Scientist: The target is a bacterial Sel1 repeat family protein: MPHGISCALTGLWHDANGDWNTAHRVIQAGNSEEDAWVHAYLHRKEGDIDNAHYWYRRCNRQPAIESLENEWTTIAIALLEKDTDARST

The starting antibody Fv, with heavy (HC) and light (LC) chains each numbered sequentially, is: VH: EVQLVQSGAEVKKPGESLKISCKGSGYTFTSVYLGWVRQMPGKGLEWMGDINPETSFVYYSEKFKVQVTISADKSISTAYLQWSSLKASDTAMYYCARPGNSLILARAYWGQGTLVTVSS VL: DIVMTQTPLSLSVTPGQPASISCRSSQSLEQKDATTELHWYLQKPGQSPQLLIYEVSNRFEGVPDRFSGSGSGTDFTLKISRVEAEDVGVYYCMQTYGPRSTFGQGTKVEIK

Modelled complex:
């Protein structure tokens, strides 16, 4: 597991390695909008649509309509760009 | 302070169109969903729908989905509820409301209400 | 949609006495990894609704401590330990689980 990354990125990493349960546990430790976004994705992936909608509301987003693979990539890019911006100060 | 200020009371005839408004201030308008609630005379509260003001995505109540259009203009921090053709049964008080913050989805802030009266 | 059922629909209370209002949901509001999205509102005569209790048991700012909420699963209760004249109005439960929110029918509380 890479050092110095957010709960949200760590969760995406575990999901990419096929470990949904660890991904879900990791992002539950956070309370950011980014953590809520990954949380929504994980519930959409498992088919718990009502819970996914709850978490999309908690990150102020509409429900994703793109593929799970595309949403994963979109989240990852957004998280990496935000991490880069935070380090520039 | 957070404020939701609604447009004034309306008296209309069946078949007329109407658009009522809710202006938000004291917060970033696009940071939370904004919802509409109907209350018919002497009746309870009915959730109509919520809009994401940033994207214009709307969650509609199944009951109201084909009856009204919910929209927003984020450039002036205003949400709208509109009818293309009013019916007498649309006579009601209409409230806008928003959640407390990103952690609280309960509607903590309410507009003063807009009374819509539809009669011939 | 999740149906919210309140009982009683009307309640007359002697001032200073307790009151209890029940709210039942048509499906569980419990989530293993999230807060339970059950809220209580009061609408006083001629006013907009006001938030009393959010997420089952948390009092909103400025709400007196005589108001308390409890419950789990499908069964929730609002209690007023001592009803005062200013507590007159209609009480609503509301759920915000999933894509569509719903209110209960309301419980009218009066002083006798």
């Amino acid at each position: 597991m890479p050092h110095g990354i957010s709960c949200a990125l760590t969760g995406l990493w575990h999901d990419a390695n096929g470990d949904w349960n660890t991904a879900h546990r990791v992002i539950q430790a956070g309370n950011s909008e980014e953590d809520a976004w990954v949380h929504a994705y994980l519930h959409r992936k498992e088919g718990d649509i009502d819970n996914a909608h709850y978490w999309y509301r908690r990150c102020n987003r509409q429900p994703a309509i793109e593929s799970l693979e595309n949403e994963w990539t979109t989240i990852a890019i957004a998280l990496l760009e935000k991490d880069t911006d935070a380090r520039s100060t | 302070e957070v404020q939701l200020v609604q447009s004034g009371a309306e008296v209309k005839k069946p078949g007329e169109s109407l658009k009522i408004s809710c202006k938000g201030s004291g917060y970033t308008f696009t940071s939370v969903y904004l919802g509409w609630v109907r209350q018919m005379p002497g009746k309870g509260l009915e959730w109509m729908g919520d809009i994401n003001p940033e994207t214009s995505f709307v969650y509609y109540s199944e009951k109201f989905k084909v009856q009204v259009t919910i929209s927003a203009d984020k450039s002036i921090s205003t949400a709208y509820l509109q009818w293309s053709s009013l019916k007498a049964s649309d006579t009601a008080m209409y409230y806008c409301a928003r959640p407390g913050n990103s952690l609280i989805l309960a509607r903590a802030y309410w507009g003063q209400g807009t009374l819509v009266t539809v009669s011939s | 949609d999740i149906v919210m059922t309140q009982t009683p629909l009307s309640l007359s209370v002697t001032p200073g006495q307790p009151a209890s209002i029940s709210c039942r949901s048509s499906q569980s509001l419990e989530q293993k990894d999230a807060t339970t999205e059950l809220h209580w509102y009061l609408q006083k005569p001629g006013q907009s609704p006001q938030l009393l209790i959010y997420e089952v048991s948390n009092r909103f700012e400025g709400v007196p401590d005589r108001f308390s909420g409890s419950g789990s699963g499908t069964d929730f209760t609002l209690k007023i330990s001592r009803v005062e004249a200013e507590d007159v109005g209609v009480y609503y439960c509301m759920q915000t689980y999933g894509p569509r929110s719903t209110f209960g029918q309301g419980t009218k509380v009066e002083i006798k």

Colleague: All structures and effects on binding here are computed predictions, presumably reasonable guesses but not measurements.

Scientist: What happens in the first round, HC Y33T + LC T96L?

Colleague: HC Y33 rests against target R57 and hydrogen-bonds to the backbone of target R61, while LC T96 grazes target Y54. Predicted binding is reduced, so the start remains our template, the best design so far. The variant has no reliable placement. Threonine probably cannot match tyrosine's reach, but this round cannot separate the swaps.

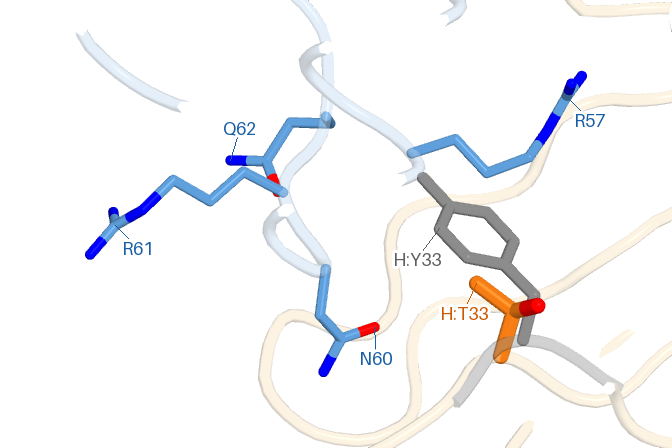
HC Y33T near target R57, N60, R61 and Q62, with the old side chain gray, the new one orange and target residues blue. Here and below, any dashes link polar atoms that lie close in one sampled model; some don't hold up in repeat predictions, and the text doesn't count them.

Scientist: What about LC T35P, in CDR-L1?

Colleague: The threonine hydrogen-bonds to target Y54. Predicted binding is essentially unchanged, and the template stays. Proline only brushes target Y54 and R58, and some contacts elsewhere disappear, but LC Q31 now meets target Y54, perhaps compensating.

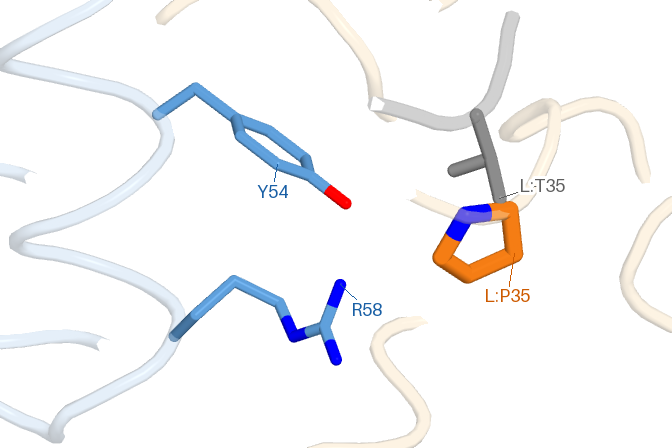
LC T35P with target Y54 and R58.

Scientist: And HC Y59R, in CDR-H2?

Colleague: This tyrosine hydrogen-bonds to target H53 and lies against H53, R57 and P63. The swap is expected to hurt badly, and no dependable bound structure emerges. Arginine likely sacrifices the ring's fit while bringing positive charge close to target R57.

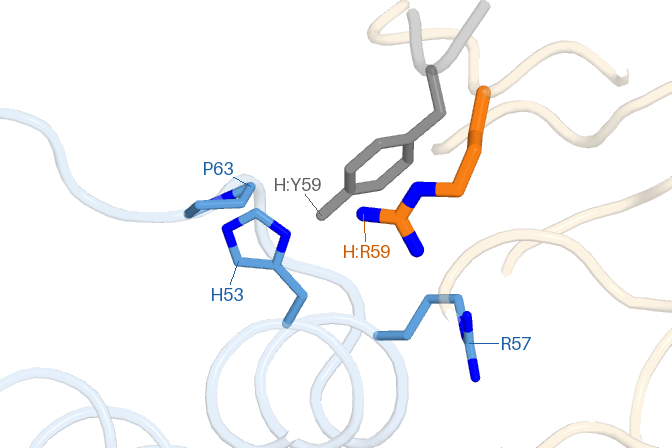
HC Y59R with target H53, R57 and P63.

Scientist: How does HC S31A + LC E37A fare?

Colleague: HC S31 makes a backbone hydrogen bond with target N60, and LC E37 both touches and hydrogen-bonds to target Y54. Predicted binding is greatly reduced, with the placement uncertain. Since alanine can still make backbone bonds, I suspect the shortening of LC E37, though neither swap is isolated.

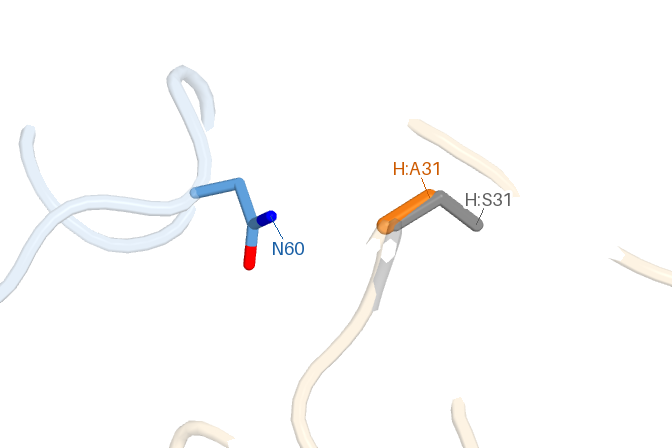
HC S31A near target N60, with the variant laid onto the template's pose.

Scientist: What does LC Q27H do?

Colleague: That CDR-L1 glutamine has no consistent contact with the target. Predicted binding is reduced, and the variant cannot be placed with confidence. The contacts do not explain why.

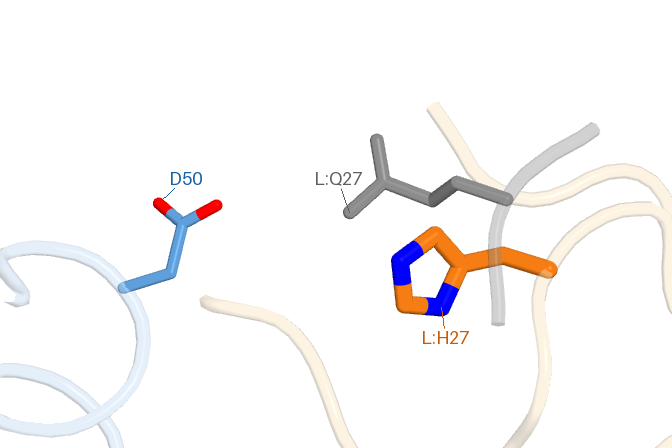
LC Q27H with target D50.

Scientist: And LC E37Q?

Colleague: The glutamate lies against target Y54 and hydrogen-bonds to it. Predicted binding is improved, making this the new template. Glutamine stays against Y54 without the hydrogen bond, and HC L105 loses touch with target R58. The site may prefer a neutral side chain long enough to reach the tyrosine, which would also fit the poor result with alanine.

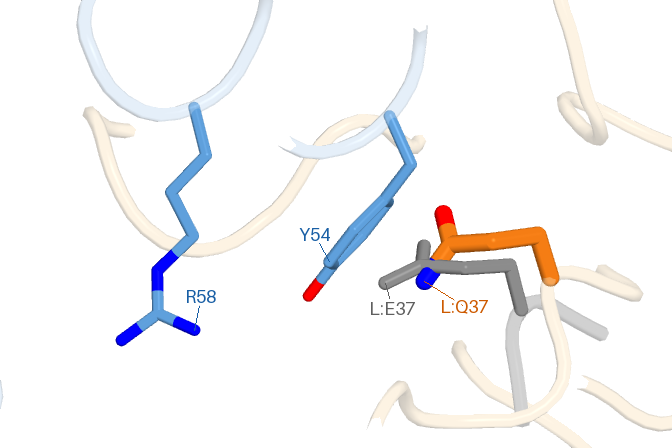
LC E37Q with target Y54 and R58.

Scientist: What about LC D33H, in CDR-L1?

Colleague: In this template, the aspartate hydrogen-bonds to target H24, Q28, H39, H43 and W55. The swap is expected to hurt. Histidine touches target H24 and Q28 but keeps only the bond to Q28. A compact carboxylate probably suits this cluster of hydrogen-bond donors better than a ring does.

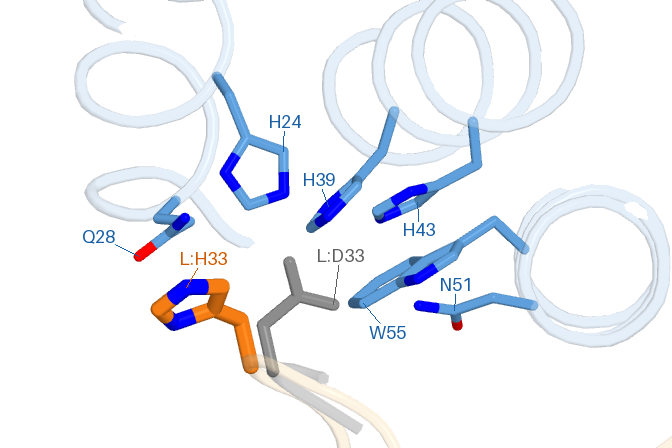
LC D33H with target H24, Q28, H39, H43, N51 and W55.

Scientist: How does the round with HC N52H + LC T35P go?

Colleague: HC N52 hydrogen-bonds to the backbone of target N60, and LC T35 now just skims target Y54. The pair is expected to help, and both join the template. Histidine keeps the backbone bond, adds a bond to N60 and settles against target N60 and R61. Proline rests on target Y54, while LC D33 loses its bond to target W55. Proline alone made little difference earlier, which points toward histidine, although the template has since changed.

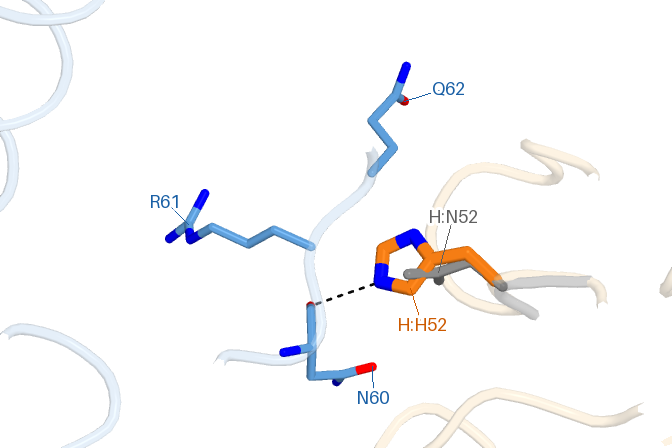
HC N52H with target N60, R61 and Q62.

Scientist: What about HC H52N + LC Y97F?

Colleague: HC H52 holds the target loop at N60 and R61, and LC Y97 leans on target D50. Predicted binding is reduced. Phenylalanine preserves its contact, but asparagine retains only the bond to the target N60 backbone, so a looser hold on that loop seems the likelier cause.

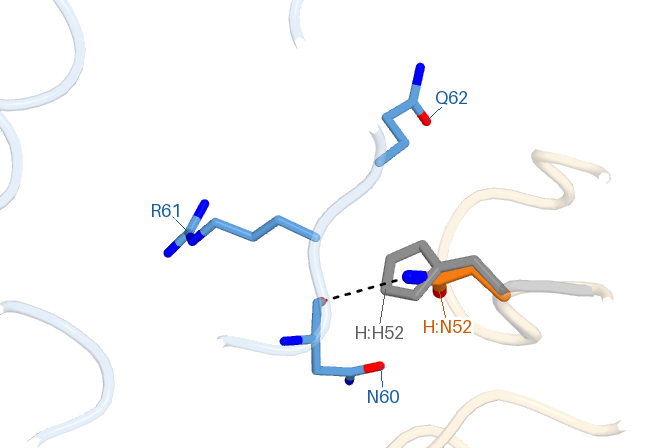
HC H52N with target N60, R61 and Q62.

Scientist: And HC D50W, in CDR-H2?

Colleague: The aspartate forms a salt bridge with target R57. Predicted binding is sharply reduced. Tryptophan finds no lasting target contact, and other contacts shift, with HC L103 leaving target R58. Losing the arginine's charge partner and adding so much bulk probably both matter.

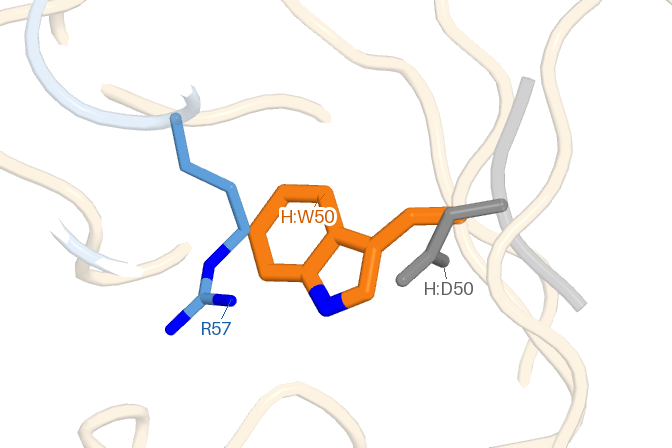
HC D50W with target R57.

Scientist: What comes of LC K32N?

Colleague: This CDR-L1 lysine makes only glancing contact with target N51. Predicted binding is about unchanged, so the template keeps lysine. Asparagine has no steady partner, while LC D33 and A34 gain contact with target H39 and W55, respectively. The lysine apparently contributes little.

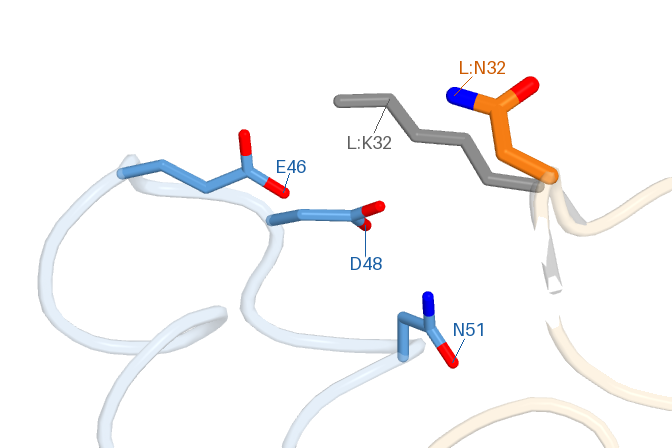
LC K32N with target E46, D48 and N51.

Scientist: And LC Y97F by itself?

Colleague: The CDR-L3 tyrosine sits against target D50. The swap is expected to make little difference and is not carried forward. Phenylalanine makes the same contact, so the hydroxyl looks dispensable. That also implicates HC H52N in the earlier paired loss.

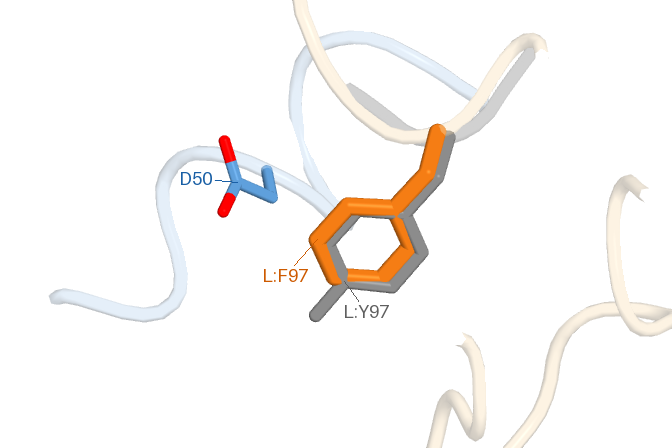
LC Y97F with target D50.

Scientist: What does HC H52W do?

Colleague: Histidine touches target N60 and R61 and hydrogen-bonds to N60. The swap is expected to hurt a great deal. Tryptophan contacts target R57, N60 and R61 but makes no hydrogen bonds to them. HC Y33 and Y59 also lose their bonds to target R61 and H53. The larger ring probably crowds its neighbors, whereas histidine offers both packing and polar contacts within the space available.

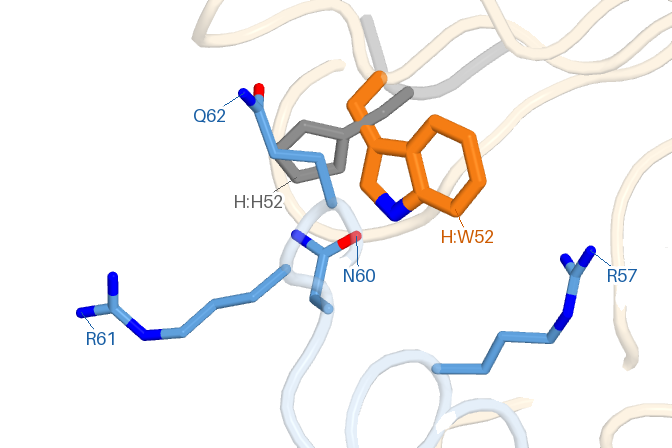
HC H52W with target R57, N60, R61 and Q62.

Scientist: How about LC Q37Y + LC P99Y?

Colleague: LC Q37 meets target Y54, while LC P99 rests on target H53 and makes a backbone hydrogen bond with target R57. Predicted binding is reduced. The tyrosines still reach Y54 and H53, but the R57 bond disappears, as do the bonds from LC D33 to target H43 and N51. Added bulk may displace the light-chain loops, and either swap could be responsible.

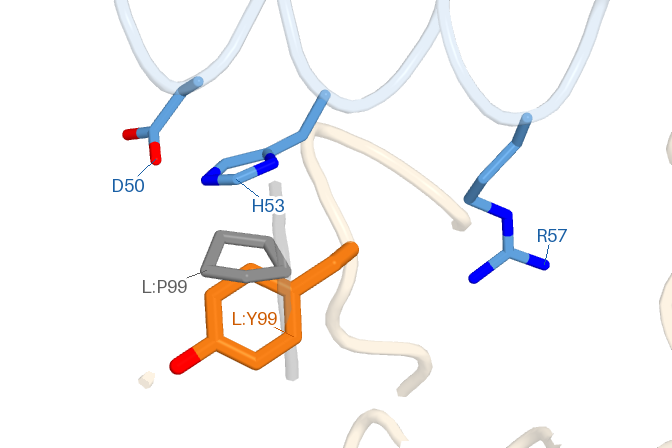
LC P99Y with target D50, H53 and R57.

Scientist: And LC K32R?

Colleague: Again, the lysine only grazes target N51. Predicted binding is roughly unchanged, and the template stays. Arginine lies against target W20 and forms a salt bridge with target E46. The cost of shedding water and fixing a flexible side chain may cancel those gains.

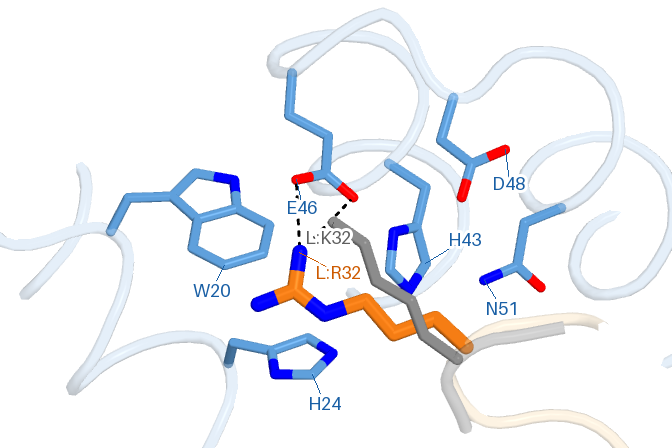
LC K32R with target W20, H24, H43, E46, D48 and N51.

Scientist: What happens with HC Y33L + HC L103Y?

Colleague: HC Y33 flanks target R57 and bonds to the target R61 backbone, while HC L103, in CDR-H3, touches target R58. Predicted binding is greatly reduced. The new residues still meet R57 and R58, but leucine cannot make tyrosine's hydrogen bond. HC D50 also loses its salt bridge and HC Y59 leaves target H53, despite new light-chain backbone bonds with target R57. Both rounds replacing HC Y33 fare poorly, suggesting that it organizes this patch, though neither isolates it.

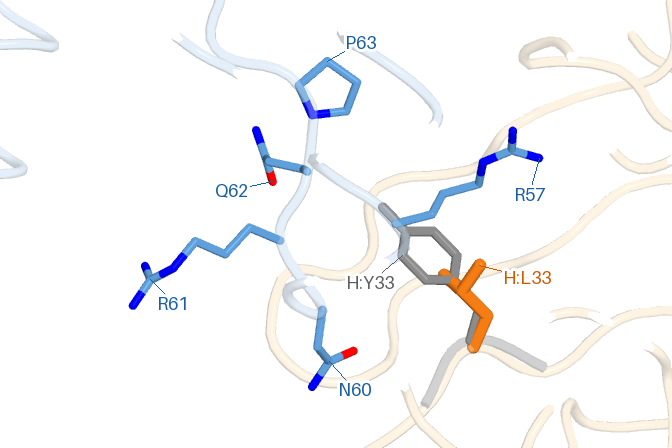
HC Y33L with target R57, N60, R61, Q62 and P63.

Scientist: What about HC F57H?

Colleague: This CDR-H2 phenylalanine covers target Q62 and P63. The swap is expected to hurt. Histidine touches the same residues, so contacts alone do not explain it. A larger, less polar ring may better suit the proline's surface.

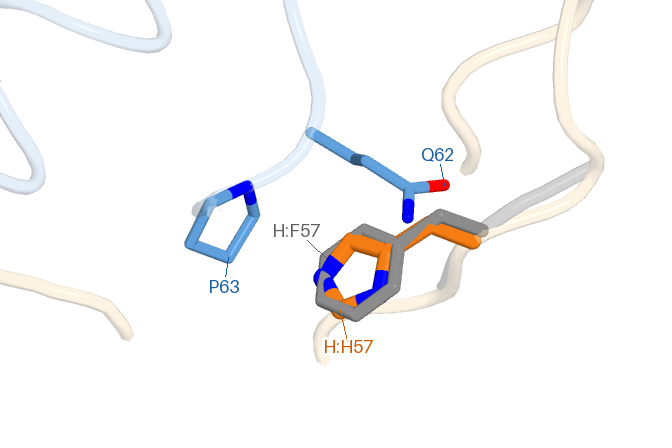
HC F57H with target Q62 and P63.

Scientist: And LC T96L by itself?

Colleague: In the current template, this CDR-L3 threonine has no persistent target contact. Predicted binding is improved, and the swap enters the template. Leucine reaches target R57, probably adding nonpolar contact along its side chain. That makes HC Y33T the likelier cause of the first round's loss, though the template differed.

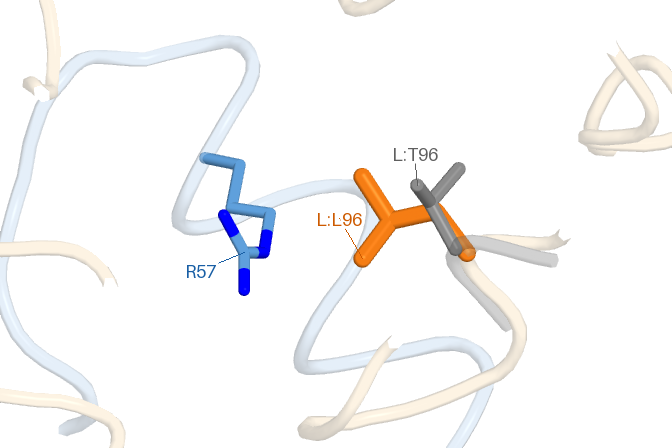
LC T96L with target R57.

Scientist: Which design ranks best overall?

Colleague: The one carrying HC N52H + LC T35P + LC E37Q + LC T96L. Its predicted binding is greatly improved over the start, and its interface is confidently modelled: VH: EVQLVQSGAEVKKPGESLKISCKGSGYTFTSVYLGWVRQMPGKGLEWMGDIHPETSFVYYSEKFKVQVTISADKSISTAYLQWSSLKASDTAMYYCARPGNSLILARAYWGQGTLVTVSS VL: DIVMTQTPLSLSVTPGQPASISCRSSQSLEQKDAPTQLHWYLQKPGQSPQLLIYEVSNRFEGVPDRFSGSGSGTDFTLKISRVEAEDVGVYYCMQLYGPRSTFGQGTKVEIK

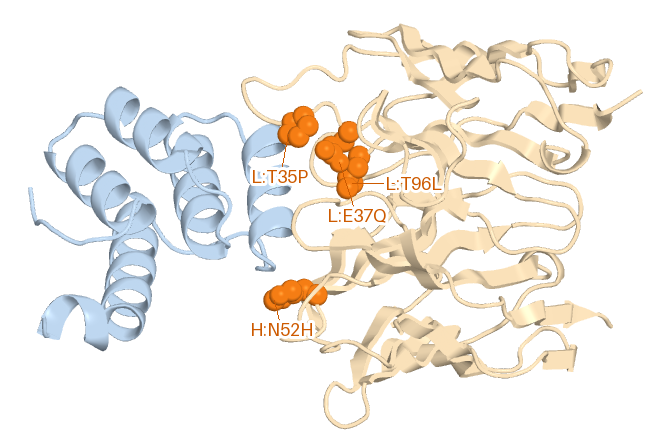
The whole final complex, with the target pale blue, the binder pale orange and side chains that differ from the start as orange spheres.

Scientist: So what does this target want from a binder?

Colleague: The predictions favor surrounding target R57 with an acid at HC 50, tyrosines at HC 33 and 59, and leucine at LC 96. Along the target loop from N60 to P63, they favor histidine at HC 52 for hydrogen bonding and a nonpolar ring at HC 57. At target Y54, they prefer neutral glutamine at LC 37 and accept proline at LC 35. The target's H24, H39 and H43 cluster appears to suit a compact aspartate at LC 33.

LC 32 tolerates different polar side chains, and LC 97 takes tyrosine or phenylalanine. The predictions argue against tryptophan at HC 50 or 52, arginine at HC 59, and histidine at HC 57, LC 27 or LC 33. Less certainly, because those swaps come in pairs, they also disfavor shortening HC 33 or LC 37, or placing tyrosines at both LC 37 and 99.